# Nanobody Substitutions Against a GIY-YIG Nuclease Family Protein

The target is a GIY-YIG nuclease family protein from a Synergistaceae bacterium.

Target sequence: MPGRPRPEKMSDNRFCVYLLRCDDGSLYCGIATDLDRRVREHREGKGARYTAAHHPVELVFATANRFDRGEAQSVERRVKRLRKAEKRVFLERLEGNEQREESAKNGKKASVGGEIRG

Starting nanobody, numbered sequentially along the chain: QVQLVESGGGSVQAGGSLRLSCAASGTISSVVVLGWFRQAPGKEREGVAALGRASRKTYYADSVKGRFTVSLDNAKNTVYLQMNSLKPEDTALYYCAAQRAYYTNPLNEDNYDYWGQGTQVTVSA

The predicted pose of the binder on its target:
Amino acid sequence: MPGRPRPEKMSDNRFCVYLLRCDDGSLYCGIATDLDRRVREHREGKGARYTAAHHPVELVFATANRFDRGEAQSVERRVKRLRKAEKRVFLERLEGNEQREESAKNGKKASVGGEIRG
Amino acid sequence: QVQLVESGGGSVQAGGSLRLSCAASGTISSVVVLGWFRQAPGKEREGVAALGRASRKTYYADSVKGRFTVSLDNAKNTVYLQMNSLKPEDTALYYCAAQRAYYTNPLNEDNYDYWGQGTQVTVSA
Repeated sequence: MPGRPRPEKMSDNRFCVYLLRCDDGSLYCGIATDLDRRVREHREGKGARYTAAHHPVELVFATANRFDRGEAQSVERRVKRLRKAEKRVFLERLEGNEQREESAKNGKKASVGGEIRG
Repeated sequence: QVQLVESGGGSVQAGGSLRLSCAASGTISSVVVLGWFRQAPGKEREGVAALGRASRKTYYADSVKGRFTVSLDNAKNTVYLQMNSLKPEDTALYYCAAQRAYYTNPLNEDNYDYWGQGTQVTVSA
């Protein structure tokens, strides 16, 4: 990070996209590299202006840490524009699609030329 | 990327107690739920207990509520299952497991990405 003398990285810097339910029933969408730390920050009133005013009561869903920052921000923006009832379903579907793509890249292939089953 | 190693299994008489440990290593920051599952002979594997790291909520199967307690020592990256008032029907191979994504039902094994080798618990009548 600019302005700080820190050793850079070797940690996982991929982001998840997550949903918190707040005490007024609203859903807050955010991104994080360390979900546990970020949720603690929200609960302590240090996470965002919105959750400082609307206390988070429950973690509803989070993707795995799959996205670079730009991808996560894009997903976050899209989720924020969805109706409340659609937010969780959208993210769960996205996570399922990403998991299937990950499995395909990791070498699962159907055999050719017969009825061979893995 | 995450390794899970269980320990603490063994044999005990009904009414006794055991504490299972699961040491996690690797990319721990990616783990959002830690869970315990068990498989008794001739039965399907079932969720026993789970702990959401971020939510801090604990979850238990009805059959173990009030007897088992799941806890986490973040400094040691170790999750525990304290099993009290053990019954013969608790006899099973117990697995530690971890999820990268967070789902509402944390006792659903289909959502767990990493699994330990298991530790045997045997409870004599």

All structures, and all gains, losses and neutral effects, are computed estimates rather than measurements.

## 1. Positions 29 and 53

Changing binder Ser29 to Gly and Arg53 to Thr has an unfavorable predicted effect on binding. Gly29 loses serine's faint contact with target Asp12, Thr33 and Asp34. Arg53 rests against target Asp36, which the shorter, uncharged threonine only grazes, and the binder shifts. The starting nanobody remains the working design.

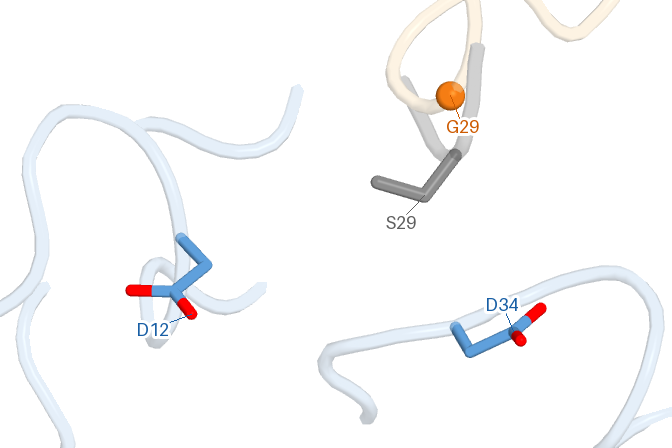
Ser29 to Gly near target Asp12 and Asp34, with old side chains gray, new ones orange and target residues blue. Dashes in these pictures mark polar contacts in a single prediction; only those that persist from model to model count as bonds in the text.

## 2. Positions 29, 54 and 103

If Ser29 to Leu, Ala54 to Phe and Tyr103 to Arg are introduced, the computed verdict is severe impairment. No reliable binding mode emerges. Binder Ala54 originally fits against target Leu35, Asp36 and Val39, where phenylalanine may be too large, while arginine removes the ring that meets target Phe61.

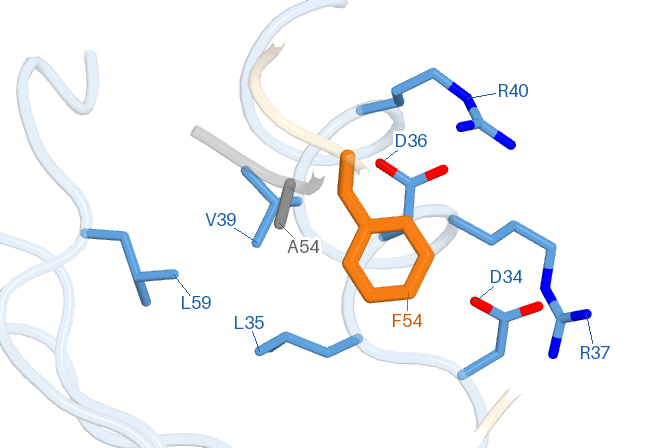
Ala54 to Phe, overlaid on the earlier pose, near target Leu35, Asp36, Val39 and Leu59.

## 3. Positions 56 and 102

Arg56 to Lys with Tyr102 to Lys greatly compromises predicted affinity, leaving the binder's placement uncertain. Position 56 stays positive, so the likelier cause is losing Tyr102. This CDR3 residue lies along target Leu59, Val60, Phe61 and Ala62, a nonpolar stretch ill suited to lysine, and hydrogen-bonds backbone to backbone with Ala62.

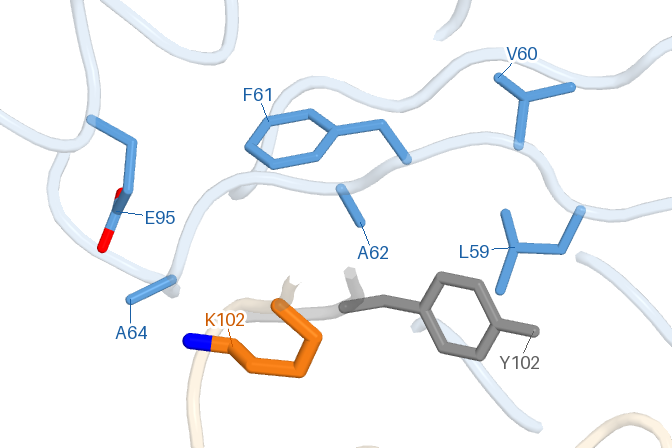
Tyr102 to Lys, overlaid on the earlier pose, beside target Leu59 through Ala62.

## 4. Positions 54, 56 and 103

The set Ala54 to Val, Arg56 to Gly and Tyr103 to Arg is predicted to underperform the working design by far. No dependable complex forms. Glycine removes a positive charge near target Arg40 and Arg43, which should be harmless electrostatically. Arg103, shared with variant 2, is a suspect but is not tested alone.

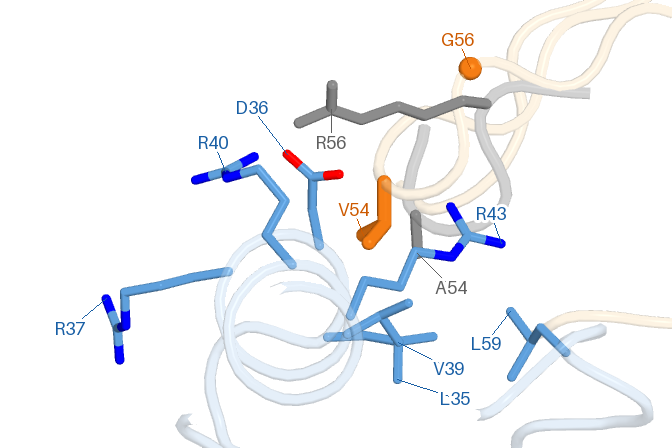
Ala54 to Val and Arg56 to Gly, overlaid on the earlier pose, near target Asp36, Val39, Arg40 and Arg43.

## 5. Positions 29 and 54

The modelled effect of Ser29 to Asp with Ala54 to Leu is strongly unfavorable. The binder finds no convincing position. Aspartate might be repelled by target Asp12 and Asp34, and leucine might crowd a spot where alanine's backbone hydrogen-bonds to target Asp36 and Arg43.

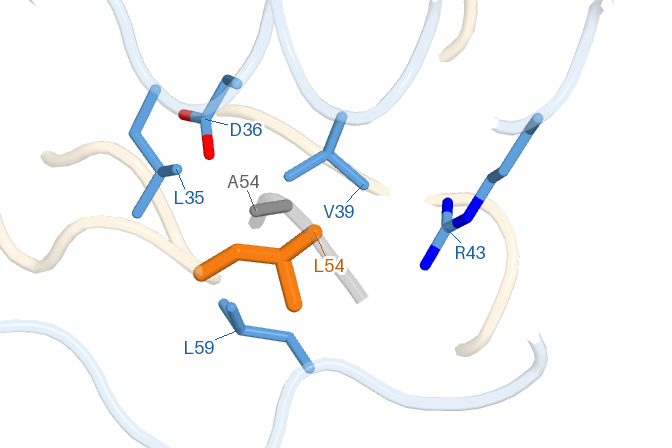
Ala54 to Leu near target Leu35, Asp36, Val39 and Arg43.

## 6. Positions 56, 104 and 113

With Arg56 to Glu, Thr104 to Tyr and Asp113 to Tyr, the predicted verdict is heavy impairment. The docking becomes unreliable, although glutamate should complement the target arginines near position 56. Binder Thr104 originally hydrogen-bonds to target Arg88, an arrangement a bulky ring may disrupt. Binder Asp113 only brushes target Gln99.

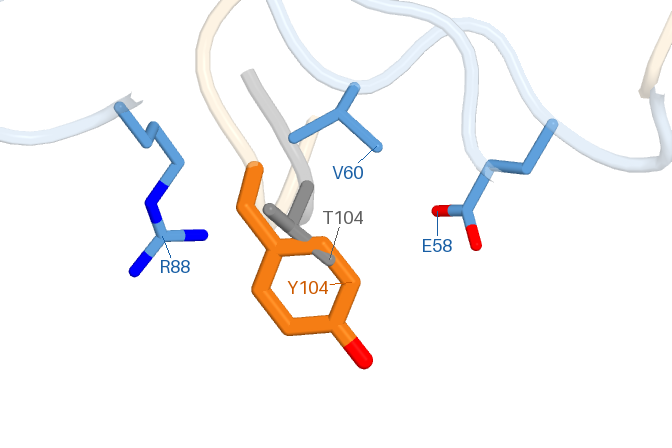
Thr104 to Tyr near target Glu58, Val60 and Arg88.

## 7. Positions 101 and 102

Ala101 to Leu with Tyr102 to Asn sharply reduces computed affinity, and no clear binding mode remains. Binder Ala101 sits against target Thr63 and Glu95, perhaps with little room to grow. Small, polar asparagine probably cannot cover the nonpolar target strand as tyrosine does.

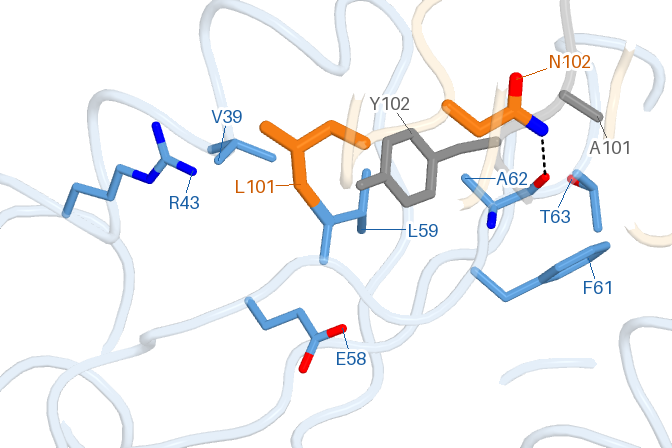
Tyr102 to Asn and Ala101 to Leu near target Leu59, Phe61, Ala62 and Thr63.

## 8. Positions 32, 55 and 102

Val32 to Ile, Ser55 to Gln and Tyr102 to Ile together fall far behind the working design in the prediction. The complex is poorly defined. Binder Val32 originally touches target Leu35, and the Ser55 backbone bonds to target Arg43. Isoleucine keeps position 102 hydrophobic but lacks a flat ring, so shape may matter there.

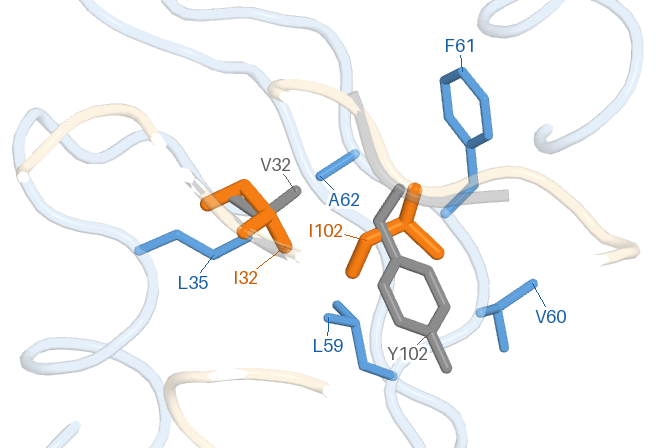
Tyr102 to Ile and Val32 to Ile, overlaid on the earlier pose, near target Leu35 and Leu59 through Ala62.

## 9. Positions 29, 104 and 113

For Ser29 to Ala, Thr104 to Tyr and Asp113 to Thr, the expected effect is highly unfavorable. No trustworthy pose results. Binder positions 29 and 113 are peripheral, so suspicion falls on tyrosine beside target Arg88, as in variant 6, though both variants also replace Asp113.

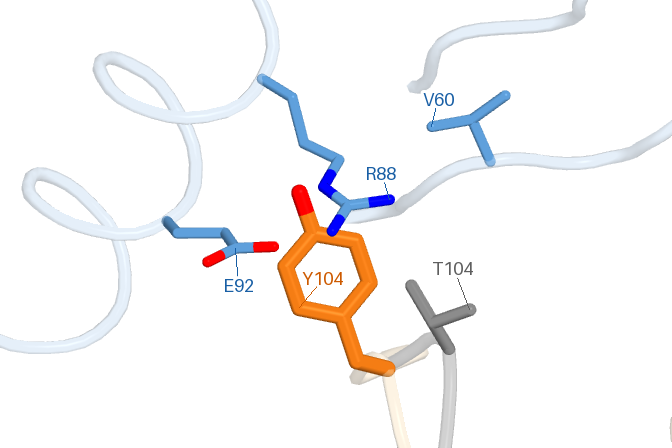
Thr104 to Tyr, overlaid on the earlier pose, near target Val60, Arg88 and Glu92.

## 10. Positions 54, 102 and 113

Introducing Ala54 to Arg, Tyr102 to Ile and Asp113 to Arg severely impairs predicted binding. The binder's placement is unresolved. The ring at 102 is again missing, and a long cation at 54 may fit poorly against target Leu35 and Val39, with target Arg43 close by.

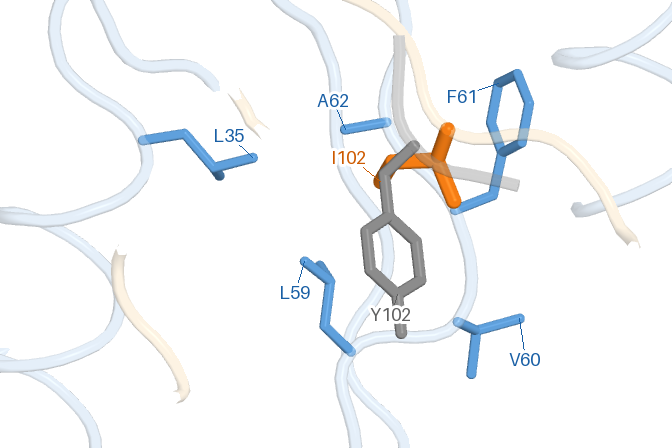
Tyr102 to Ile, overlaid on the earlier pose, near target Leu35 and Leu59 through Ala62.

## 11. Positions 29, 56 and 101

Ser29 to Lys, Arg56 to Gln and Ala101 to Trp greatly weaken modelled affinity, giving no credible complex. Tryptophan plausibly overfills alanine's place against target Thr63 and Glu95, echoing the enlargement in variant 7.

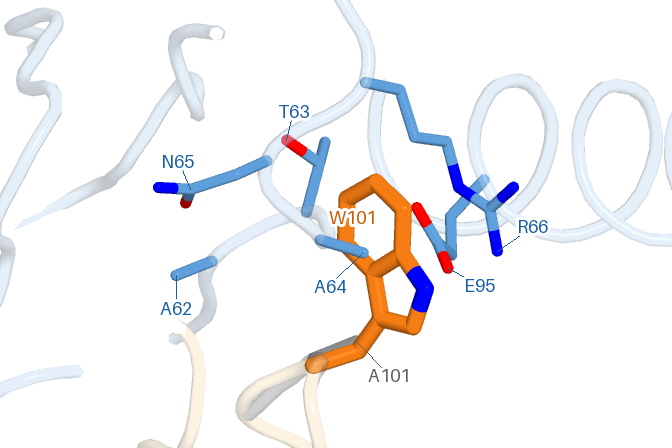
Ala101 to Trp, overlaid on the earlier pose, near target Thr63, Ala64 and Glu95.

## 12. Positions 56 and 104

Arg56 to Gly with Thr104 to Asp roughly matches the working design in predicted binding. Asp104 turns the hydrogen bond with target Arg88 into a salt bridge, and Gly56 removes a like-charge encounter. However, the binder shifts, and Ala54 loses its contact with target Leu35 and its backbone bond to target Arg43. Gains and losses may cancel, and the starting design stays.

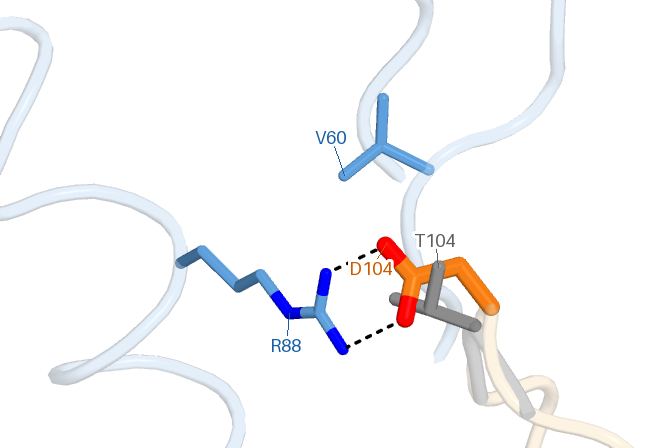
Thr104 to Asp near target Val60 and Arg88.

## 13. Positions 55 and 104

The computed effect of Ser55 to Leu with Thr104 to Glu is favorable. Leu55 trades a backbone hydrogen bond for packing against target Val39, Arg43, Glu58 and Leu59. Glu104 forms a salt bridge with target Arg88, despite the like charge of target Glu58.

The binder moves, costing Ala54 the same contacts as in variant 12 but easing Arg56 away from target Arg43. Since both variants gain the salt bridge, leucine's packing may make the difference, though it is not isolated. This variant becomes the working design.

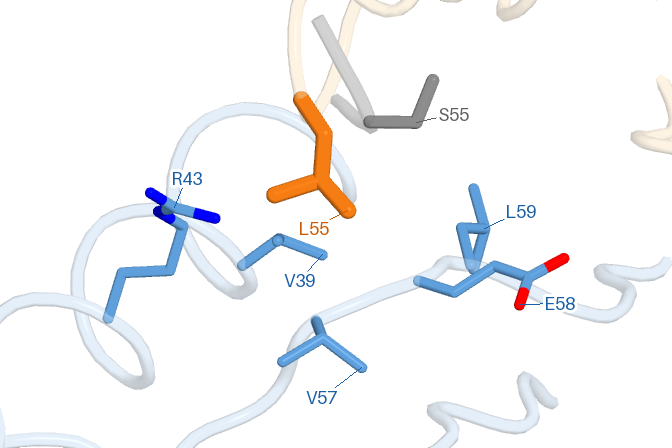
Ser55 to Leu near target Val39, Arg43, Glu58 and Leu59.

## 14. Positions 54, 99 and 111

If binder Ala54 to Val, Gln99 to Leu and Asn111 to Leu are added, the predicted verdict is improvement. Ala54 now packs only against target Val39, whereas valine also reaches Leu35, Asp36 and Leu59. Binder Leu99 makes no lasting contact, and Leu111 just skims target Gln99.

As the pose adjusts, binder Leu55 leaves target Glu58 but gains a backbone bond to target Asp36, and Glu104 adds a salt bridge with target Arg21. Val54 also appears in variant 4, so its value seems to depend on the accompanying residues. All three substitutions are kept.

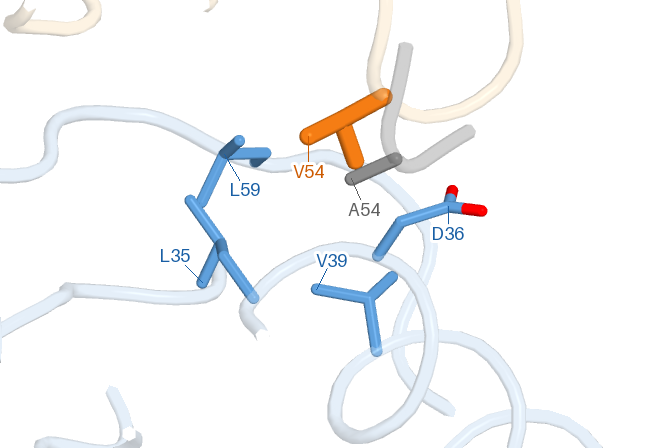
Ala54 to Val against target Leu35, Asp36, Val39 and Leu59.

## 15. Positions 100 and 103

Arg100 to Tyr with Tyr103 to Phe compromises predicted affinity. Phe103 preserves the contacts with target Phe61 and Glu92, but Tyr100 forfeits the salt bridge to target Glu102 and scarcely reaches target Thr63 and Ala64. That bridge probably outweighs arginine's repulsion from target Arg66. Binder Asp113 also loses a hydrogen bond to target Gln99, and a new salt bridge from binder Lys57 to target Glu58 does not compensate. Neither substitution is kept.

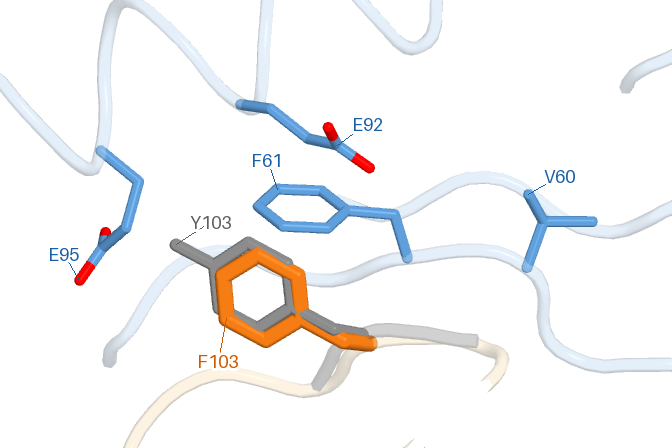
Tyr103 to Phe near target Phe61 and Glu92.

## 16. Positions 30 and 32

Ser30 to Asp with Val32 to Leu is predicted to outperform the working design. Neither old CDR1 residue holds steady contact in the current pose. The longer Leu32 regains target Leu35, a hydrophobic pairing that plausibly explains the gain, while Asp30 lightly touches target Ser11 and Asn65. Both are carried forward.

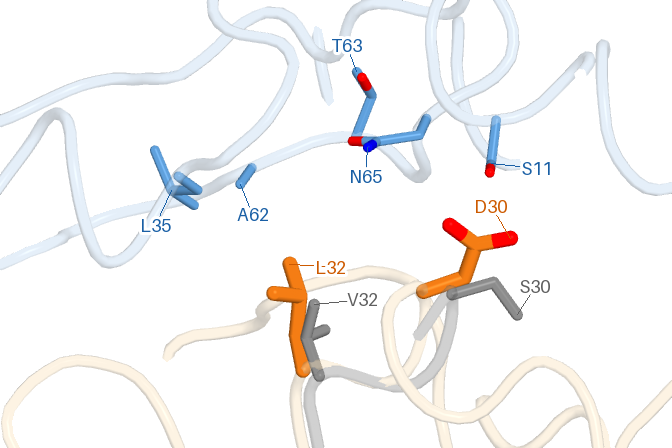
Val32 to Leu and Ser30 to Asp near target Ser11, Leu35 and Asn65.

## 17. Positions 54, 100 and 102

The modelled effect of Val54 to Ile, Arg100 to Ser and Tyr102 to Ser is strongly unfavorable. The binder moves, all three positions lose steady contact, and Glu104 parts from target Arg21. The serines remove both the salt bridge to target Glu102 and the ring along the target strand, so Ile54 cannot be judged separately.

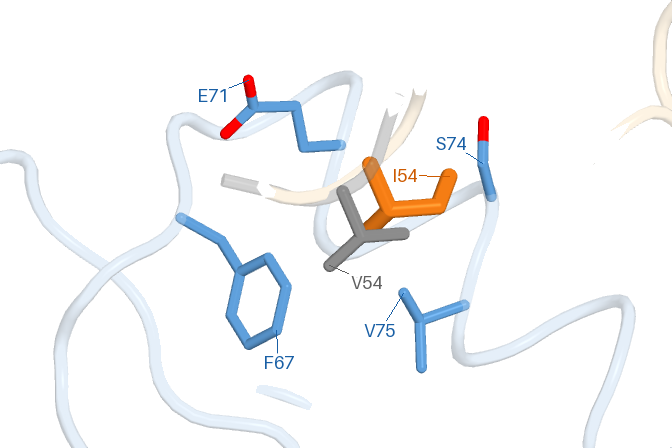
Val54 to Ile, with the old binder overlaid on the new pose, near target Phe67, Glu71, Ser74 and Val75.

## What the predictions favor

The best design is variant 16, which combines the substitutions of variants 13, 14 and 16. It is predicted to bind far better than the start, with a confidently modelled interface.

Final sequence: QVQLVESGGGSVQAGGSLRLSCAASGTISDVLVLGWFRQAPGKEREGVAALGRVLRKTYYADSVKGRFTVSLDNAKNTVYLQMNSLKPEDTALYYCAALRAYYENPLNEDLYDYWGQGTQVTVSA

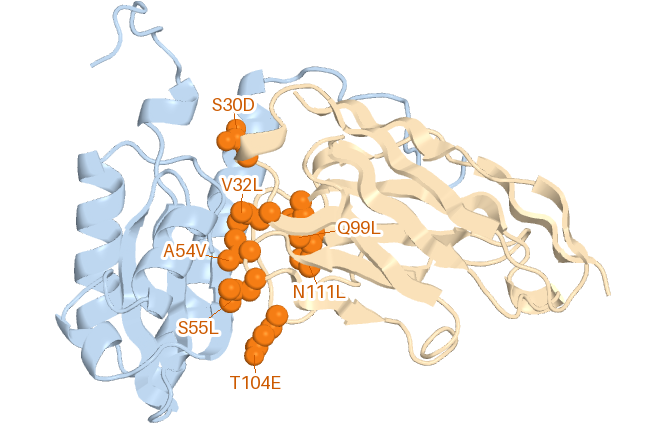
The final complex, with the target pale blue, the binder pale orange and side chains changed from the start as orange spheres.

The predictions favor a CDR3 with tyrosine at 102 along target Leu59 to Ala62, a small residue at 101, and an aromatic ring at 103 against target Phe61. Charges flank this core: binder Arg100 pairs with target Glu102, and binder Glu104 with target Arg21 and Arg88. In CDR1 and CDR2, moderate aliphatic side chains (Leu32, Val54 and Leu55) cover the target patch around Leu35, Val39 and Leu59.

The changes to avoid are replacing binder Tyr102 or Arg100, enlarging Ala101, placing arginine at 103 or tyrosine at 104, and going beyond valine's size at 54. Each was tested only alongside other substitutions, so these cautions remain inferences.